Side-chain edits in a nanobody against a Haladaptatus DUF1440 protein

The nanobody covers a surface of helices and adjoining loops on the DUF1440 domain-containing protein from Haladaptatus, where nonpolar side chains lie alongside acidic ones. All structures here are generated by a model, and every effect on binding is predicted from those interfaces rather than measured.

Target sequence: MASNVKNGFVGGLFSTVVMTVFRESVSVSYPPTADFLARYVGGNPDEHPLGAFFLHALYGAVAGGFFSVAFGEGSNSALNAETEGTIAGLGYGLLLSIFGERVMLGRLVGMTLEEDESTIFHAGHAIYGIALGAWVGSRS

Starting nanobody: QVQLQESGGGLVQPGGSLRLSCAASGDVSSILHVGWYRQSPGKQRELVATIFISGRTKHVYSVKGRFTISRENAKNAWYLQMNSLKPEDTGVYYCHAKLFLFGQSWGQGTQVTVSS

Predicted structure:
Amino acid sequence: MASNVKNGFVGGLFSTVVMTVFRESVSVSYPPTADFLARYVGGNPDEHPLGAFFLHALYGAVAGGFFSVAFGEGSNSALNAETEGTIAGLGYGLLLSIFGERVMLGRLVGMTLEEDESTIFHAGHAIYGIALGAWVGSRS
Amino acid sequence: QVQLQESGGGLVQPGGSLRLSCAASGDVSSILHVGWYRQSPGKQRELVATIFISGRTKHVYSVKGRFTISRENAKNAWYLQMNSLKPEDTGVYYCHAKLFLFGQSWGQGTQVTVSS
Repeated sequence: MASNVKNGFVGGLFSTVVMTVFRESVSVSYPPTADFLARYVGGNPDEHPLGAFFLHALYGAVAGGFFSVAFGEGSNSALNAETEGTIAGLGYGLLLSIFGERVMLGRLVGMTLEEDESTIFHAGHAIYGIALGAWVGSRS
Repeated sequence: QVQLQESGGGLVQPGGSLRLSCAASGDVSSILHVGWYRQSPGKQRELVATIFISGRTKHVYSVKGRFTISRENAKNAWYLQMNSLKPEDTGVYYCHAKLFLFGQSWGQGTQVTVSS
């Protein structure tokens, strides 16, 4: 149980880094935590780079720990814990993406992404979910 | 570390054209995308255009069709071709590079003034 939570936490951190590299390569949008800090602490989103990354990575790691507990060791599928983890992770990542866009950005920050940036936002979280799910599943 | 140097700003009449250049030095292989931002008097700095390592470009609505961002890989240089300039385009234009592993770099800025 405790090692499973730690595995999910590490997987969530790793997957957040993977997602961030993707989004940084193809997006001009800041992570929601940068916009959050700009709104509630002040300044521009680019003035909080370490704080924004730290908060985003912490959120991703905690979400990864939660995924690991919810996914559990319960699958005794002889075929593919990694495959089952990847599929569950993809779904989880997409749900987190919808939550992040509508609740975190929309309600807490008051932002709406343009369609192309929204698509990239969801793709990034799909990548997070795939990486997280594959990580957790392969270690189950 | 990446260092950026802008050039090409100046005074131009409405309807005129300017071409801004941004030259990069240092660890240029770490650049993920380069963009131009502008800061008008009394306003916050705003994105104008970006070109990604893939070659994909993004232009904000107010400059779409008038400005074109481009890249010359051999020279580690980026350009902003600005046509049909309007007084509203006046400001300091900054080159910005987003770097691998959460880095970024800004140039010192070049003044663009569009006035009769």

Numbering runs sequentially along each chain and follows no antibody scheme. In the starting binder's CDR1, Leu32 rests against target Glu24, and His33 hydrogen-bonds to the target backbone at Glu24 and Ser27. In CDR2, Phe52 covers target Val26 to Val28, Arg56 forms a salt bridge with target Asp116, and Lys58 pairs with target Glu114 and Asp116. In CDR3, Lys98 pairs with target Glu24, and Phe102 meets target Thr20 and Phe53. This design is the first running best, and all edits are to the binder.

Were the binder to take on Leu32Trp, the first step, the predicted result would be a loss of binding. Leucine lies against target Glu24, whereas the tryptophan variant cannot be placed reliably on the target, so no new contacts are available to explain the loss. The starting design stays.

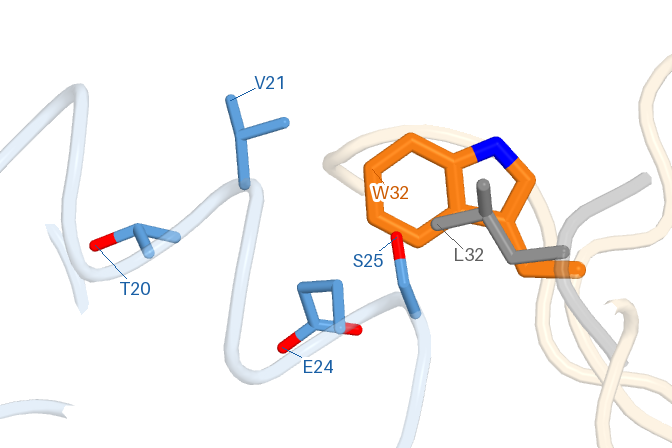
Leu32Trp near target Thr20, Val21, Glu24 and Ser25, with the old side chain gray, the new one orange and target residues blue. Dashes in these pictures mark polar contacts in a single prediction; the description keeps to bonds found in a majority of the models.

For Leu32Ile with Phe52Arg, predicted affinity is down. The variant has no dependable pose and is set aside. Placing a charge where an aromatic ring covered target Val26 and Val28 may be unfavorable, but that effect cannot be separated from the CDR1 edit.

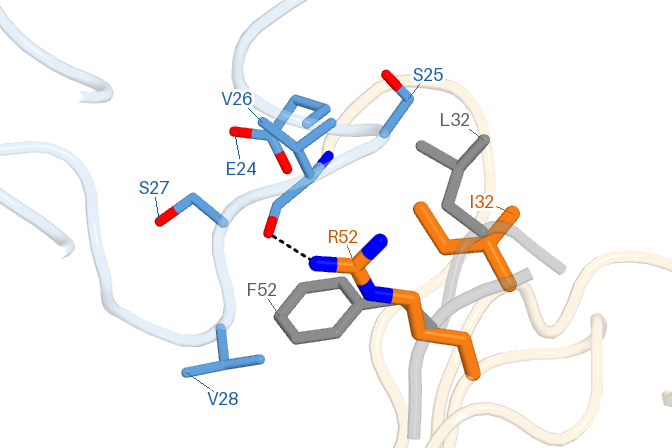
Phe52Arg and Leu32Ile beside target Glu24 to Val28.

Carrying Phe102Leu and Gln104Ser in CDR3, the binder forms a predicted interaction stronger than that of the running best. Leu102 keeps target Phe53 and gives up Thr20, while the backbones of binder Leu101 and Leu102 gain hydrogen bonds to target Glu24. Binder position 104 only grazes target Asp46, before and after. The new bonds suggest a better-seated loop, although neither edit is tested alone. Both are carried forward.

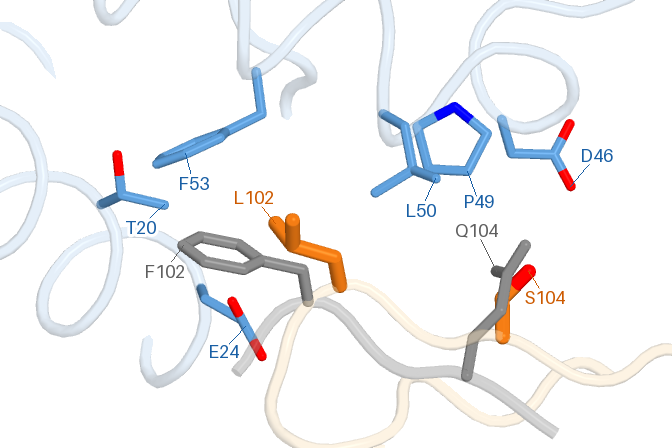
Phe102Leu and Gln104Ser with target Thr20, Glu24, Asp46 and Phe53.

Next to the running best, the Lys98Arg variant is predicted to bind better. Where lysine leaned on target Glu24, arginine hydrogen-bonds to the target backbone at Val28 and Ser29 and lies against Tyr30. Its broad guanidinium group can donate several hydrogen bonds at once, which probably suits this loop. Binder Leu102 also gains target Pro31, and binder Ser104 bonds to target Asp46, though binder Lys58 leaves target Val28. Arg98 is kept.

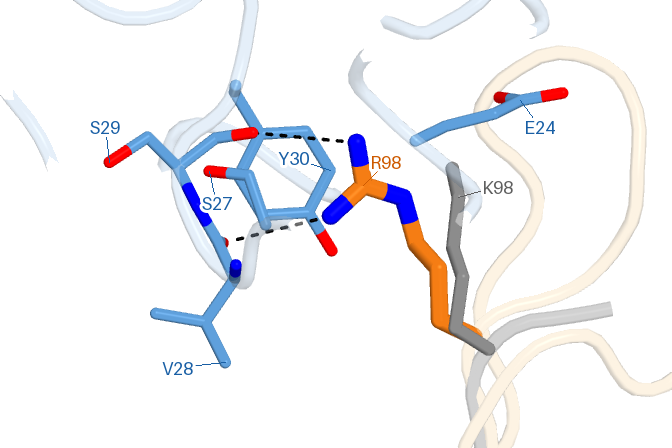
Lys98Arg with target Glu24 and Ser27 to Tyr30.

Were the binder to take on Leu32Asn and Arg98Leu, the expected result would be a large loss of binding. No reliable pose emerges. A leucine side chain cannot reproduce arginine's hydrogen bonds to the target loop, and asparagine offers less nonpolar surface to target Glu24, so either edit could contribute. Both are dropped.

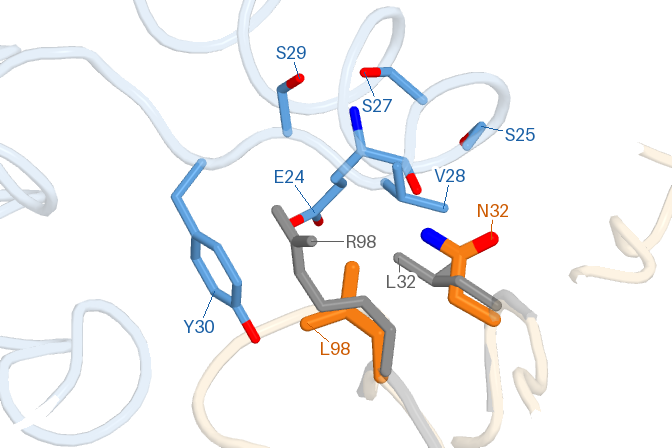
Arg98Leu and Leu32Asn, laid onto the earlier design's pose, near target Glu24, Ser25 and Ser27 to Tyr30.

For the step combining Leu32Tyr, Phe52Leu and Phe100Leu, computed affinity is sharply down. In the running best, these positions touch target Glu24, Val26 with Ser27, and Val21, respectively. With all three CDRs altered and no trustworthy placement, the loss cannot be assigned to one edit, and none is kept.

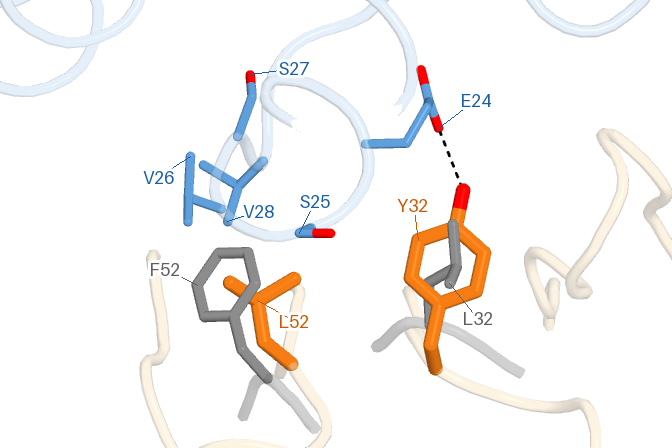
Phe52Leu and Leu32Tyr beside target Glu24 to Val28.

Carrying Leu32Ile, Leu101Val and Leu102Met, the binder forms a modelled interaction weaker than that of the running best. Ile32 and Met102 preserve the earlier contacts, but Val101 loses its backbone hydrogen bond to target Glu24, and binder His33 loses its bond to that residue's backbone. New salt bridges, from binder Lys58 to target Glu117 and binder Arg98 to target Glu24, apparently do not compensate. The running best stands.

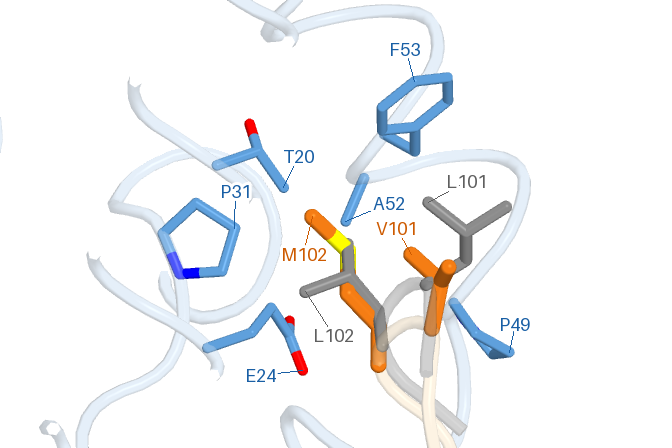
Leu102Met and Leu101Val with target Glu24, Pro31, Pro49 and Phe53.

Next to the running best, the Leu102Phe variant is predicted to bind worse. The restored ring keeps leucine's contacts and adds packing against target Thr20 and Glu24, yet binder His33 again loses its bond to the target Glu24 backbone. The extra bulk may disturb neighboring contacts in this setting. Leu102 stays.

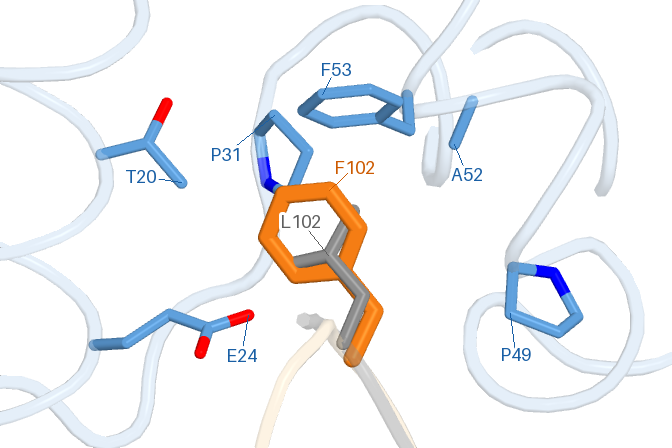
Leu102Phe among target Thr20, Glu24, Pro31, Pro49, Ala52 and Phe53.

Were the binder to take on Arg98Lys and Ser104Gln, two reversions, the predicted result would be a loss of binding. Lys98 forms a salt bridge with target Glu24 but gives up the backbone bonds to target Val28 and Ser29 and the contact with Tyr30. Gln104 bonds to the backbone of target Asp46, while binder Leu101 loses its bond to target Glu24. The loss fits the earlier advantage of arginine, and neither reversion is kept.

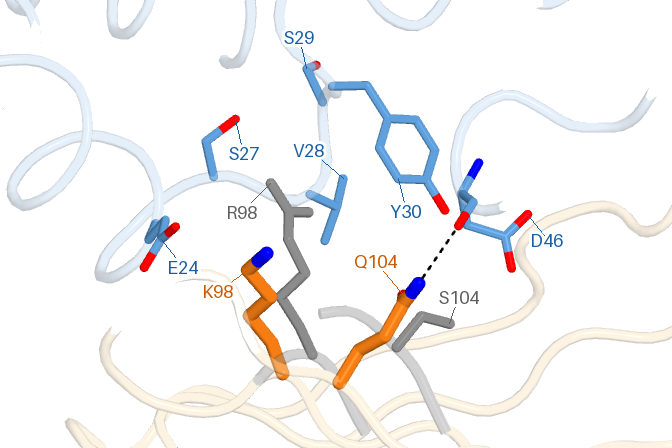
Arg98Lys and Ser104Gln with target Glu24, Ser27 to Tyr30 and Asp46.

For Phe52Leu, Arg98Leu and Leu101Arg together, predicted affinity falls steeply. The edits remove an aromatic ring and a hydrogen-bond donor from the same stretch of the target, and they put a charge on a formerly nonpolar CDR3 position. The variant cannot be positioned with confidence, so the cause remains uncertain, and it is discarded.

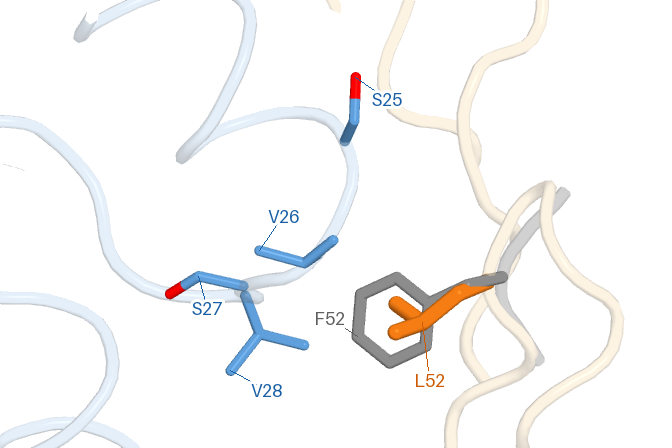
Phe52Leu, laid onto the earlier design's pose, beside target Ser25 to Val28.

Carrying Leu32Trp, Ser54Ala and Leu102Phe, the binder forms a computed interaction stronger than that of the running best. Trp32 spans target Val21, Glu24 and Ser25, where leucine reached only Glu24. Phe102 adds packing against target Thr20, Glu24, Ala52 and His56, while position 54 in CDR2 makes no lasting contact in either form. Binder residues 33, 101 and 102 lose their hydrogen bonds with target Glu24, but binder Arg98 gains a salt bridge to it, as binder Lys58 does to target Glu117. Two of these edits lost ground singly, so their value appears to depend on the surrounding sequence. All three are carried forward.

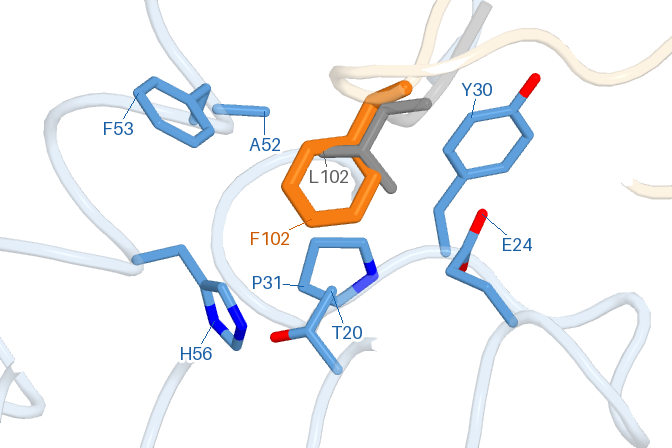
Leu102Phe among target Thr20, Glu24, Tyr30, Pro31, Ala52, Phe53 and His56.

Next to the running best, the Phe100Pro variant is expected to bind about equally well. Neither residue at this CDR3 position holds a steady contact with the target, which may explain the tolerance. Binder Ser104 switches its hydrogen bond from target Asp46 to Tyr30. Phe100 is retained.

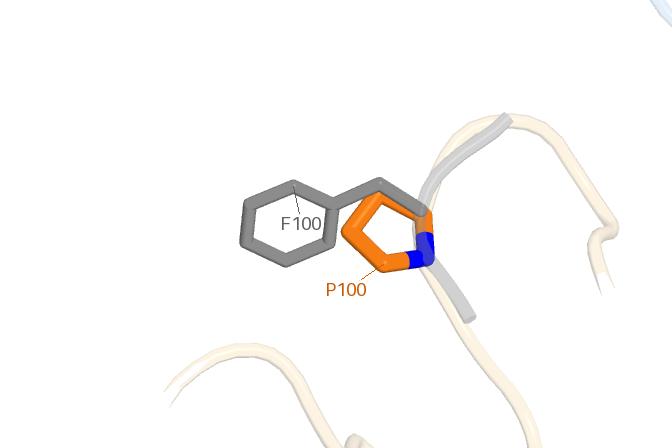
Phe100Pro, with no target residue close enough to be drawn.

Were the binder to take on Arg98Lys alone, the predicted result would be a large loss of binding. Lysine preserves the salt bridge with target Glu24 and the packing against target Tyr30, losing only the backbone hydrogen bonds to target Val28 and Ser29. This step suggests that positive charge is not enough and that those bonds underlie arginine's advantage. Arg98 stays.

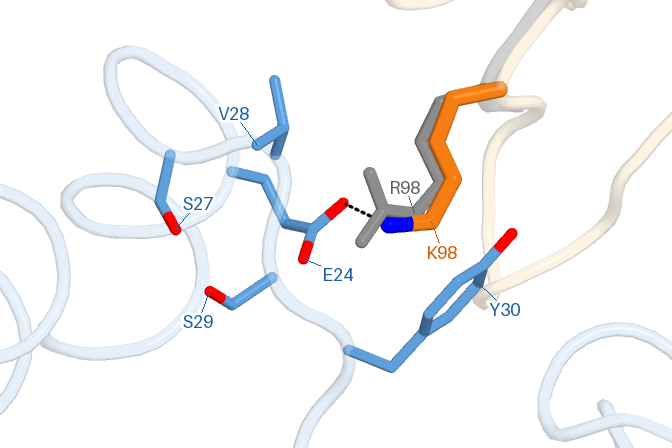
Arg98Lys with target Glu24 and Ser27 to Tyr30.

For Phe52Val, Gly103Ile and Ser104Thr, modelled affinity is far down. Val52 keeps target Val26 and Val28 but no longer reaches Ser25 or Ser27, and neither new CDR3 residue makes a steady contact. The whole binder shifts: its framework gains contacts with target Asn44 and Asp46, while its Trp32 leaves target Val21 and its His33 leaves target Ser27 and Val28. Lost bulk in CDR2 or added bulk in CDR3 could be responsible. The edits are dropped.

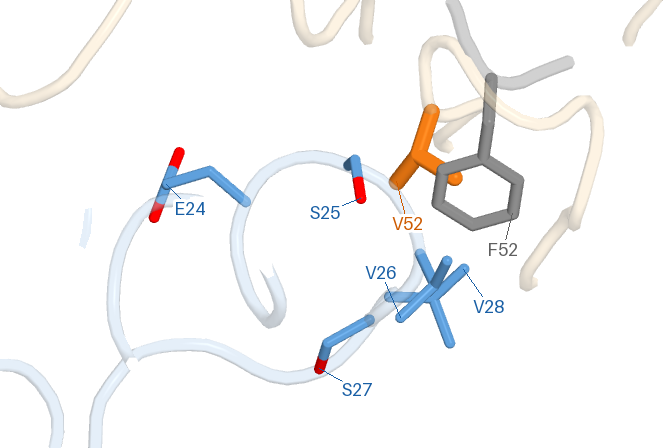
Phe52Val beside target Glu24 to Val28.

Carrying Gly103Ala, the binder forms a predicted interaction stronger than that of the running best. Alanine, like glycine, only brushes target Pro49, and binder Ser104 loses its hydrogen bond to target Asp46, so the contacts do not explain the gain. A methyl group might restrain CDR3 while adding little bulk. Ala103 is carried forward.

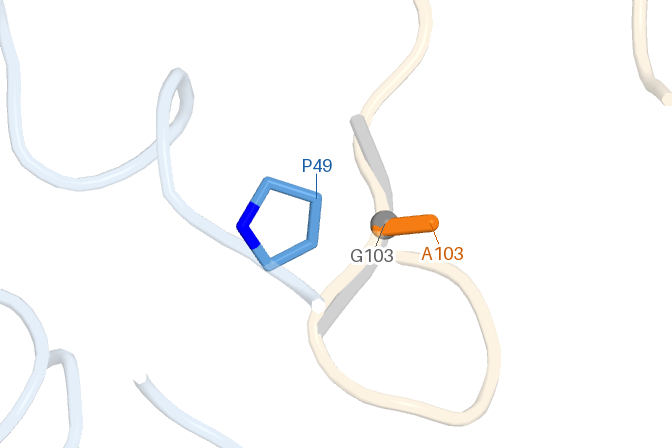
Gly103Ala near target Pro49.

Next to this running best, the Phe100Pro variant is again predicted to bind about equally well. Neither side chain engages the target steadily, and the other contacts are unchanged. The ring seems dispensable here, but without a gain the edit is not adopted.

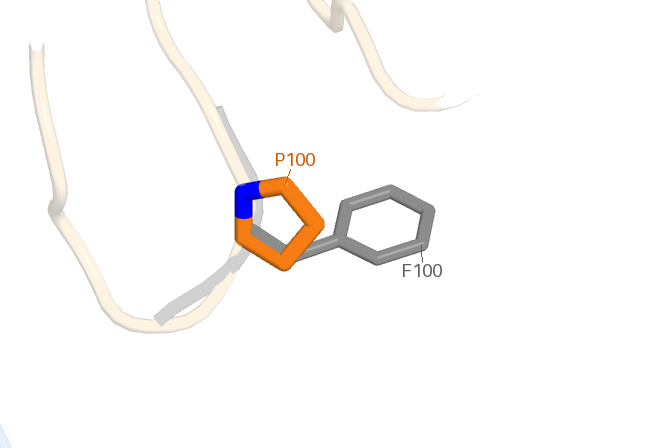
Phe100Pro, with no target residue near enough to appear.

Were the binder to take on His33Ser and Phe52Leu, the computed result would be a large loss of binding. Histidine bonds to the backbone of target Ser27 and touches Val28, while phenylalanine covers target Ser25 to Val28. Shrinking both plausibly loosens the hold on this segment, although the variant gives no reliable pose to confirm it. Both rings stay.

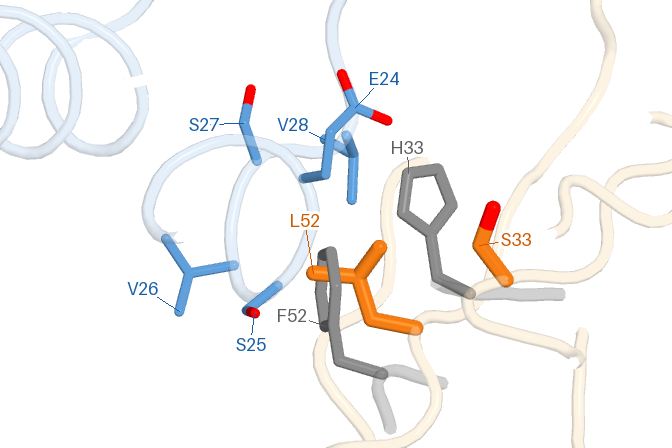
Phe52Leu and His33Ser beside target Glu24 to Val28.

For Trp32Leu, predicted affinity is sharply down. Leucine keeps target Glu24 but loses Val21 and Ser25, and a restored hydrogen bond from binder Ser104 to target Asp46 does not make up the difference. This step isolates Trp32 as important in the present sequence, probably because its broad indole ring covers more of the helix. Trp32 is retained.

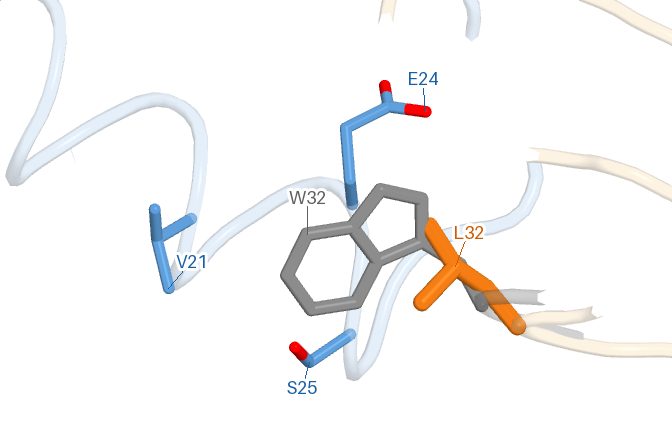
Trp32Leu with target Val21, Glu24 and Ser25.

The best design overall carries Leu32Trp, Ser54Ala, Lys98Arg, Gly103Ala and Gln104Ser, with position 102 back at phenylalanine. It is predicted to bind far better than the start, and its interface is modelled with confidence.

Final nanobody: QVQLQESGGGLVQPGGSLRLSCAASGDVSSIWHVGWYRQSPGKQRELVATIFIAGRTKHVYSVKGRFTISRENAKNAWYLQMNSLKPEDTGVYYCHARLFLFASSWGQGTQVTVSS

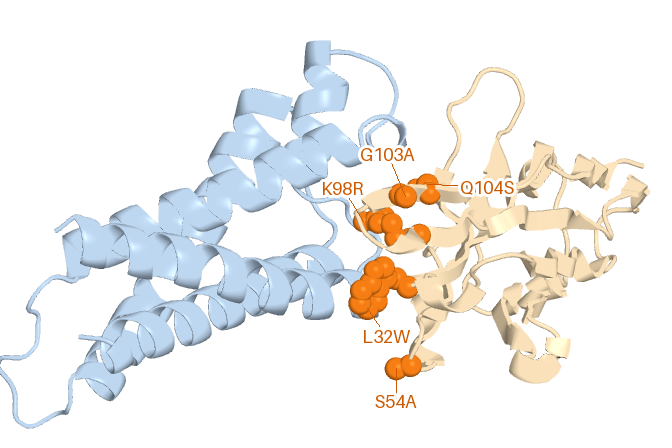
The whole final complex, with the target pale blue, the binder pale orange and the side chains that differ from the start as orange spheres.

The predictions favor a binder that holds the target segment from Thr20 to Pro31 with broad rings and hydrogen bonds to the backbone. The firmest evidence is for arginine at binder position 98, which pairs with target Glu24 and bonds to the backbone of target Ser29. Tryptophan at binder position 32 matters greatly in the final sequence, although it is unfavorable as a lone edit to the start. Binder His33 and Phe52 cover target Ser25 to Val28, and every variant replacing either fares worse, though always alongside other edits.

Around this core, binder position 102 fits a large nonpolar side chain against target Pro31, Pro49 and Phe53, with leucine ahead of phenylalanine in the only direct comparison. Binder Arg56 and Lys58, never edited, supply positive charge to target Glu114, Asp116 and Glu117. The favored CDR3 has small residues at 103 and 104, alanine and serine, and tolerates proline at 100. The predictions argue against lysine or leucine at 98, against removing the rings at 33 and 52, and against returning to leucine at 32 once the rest of this interface is in place.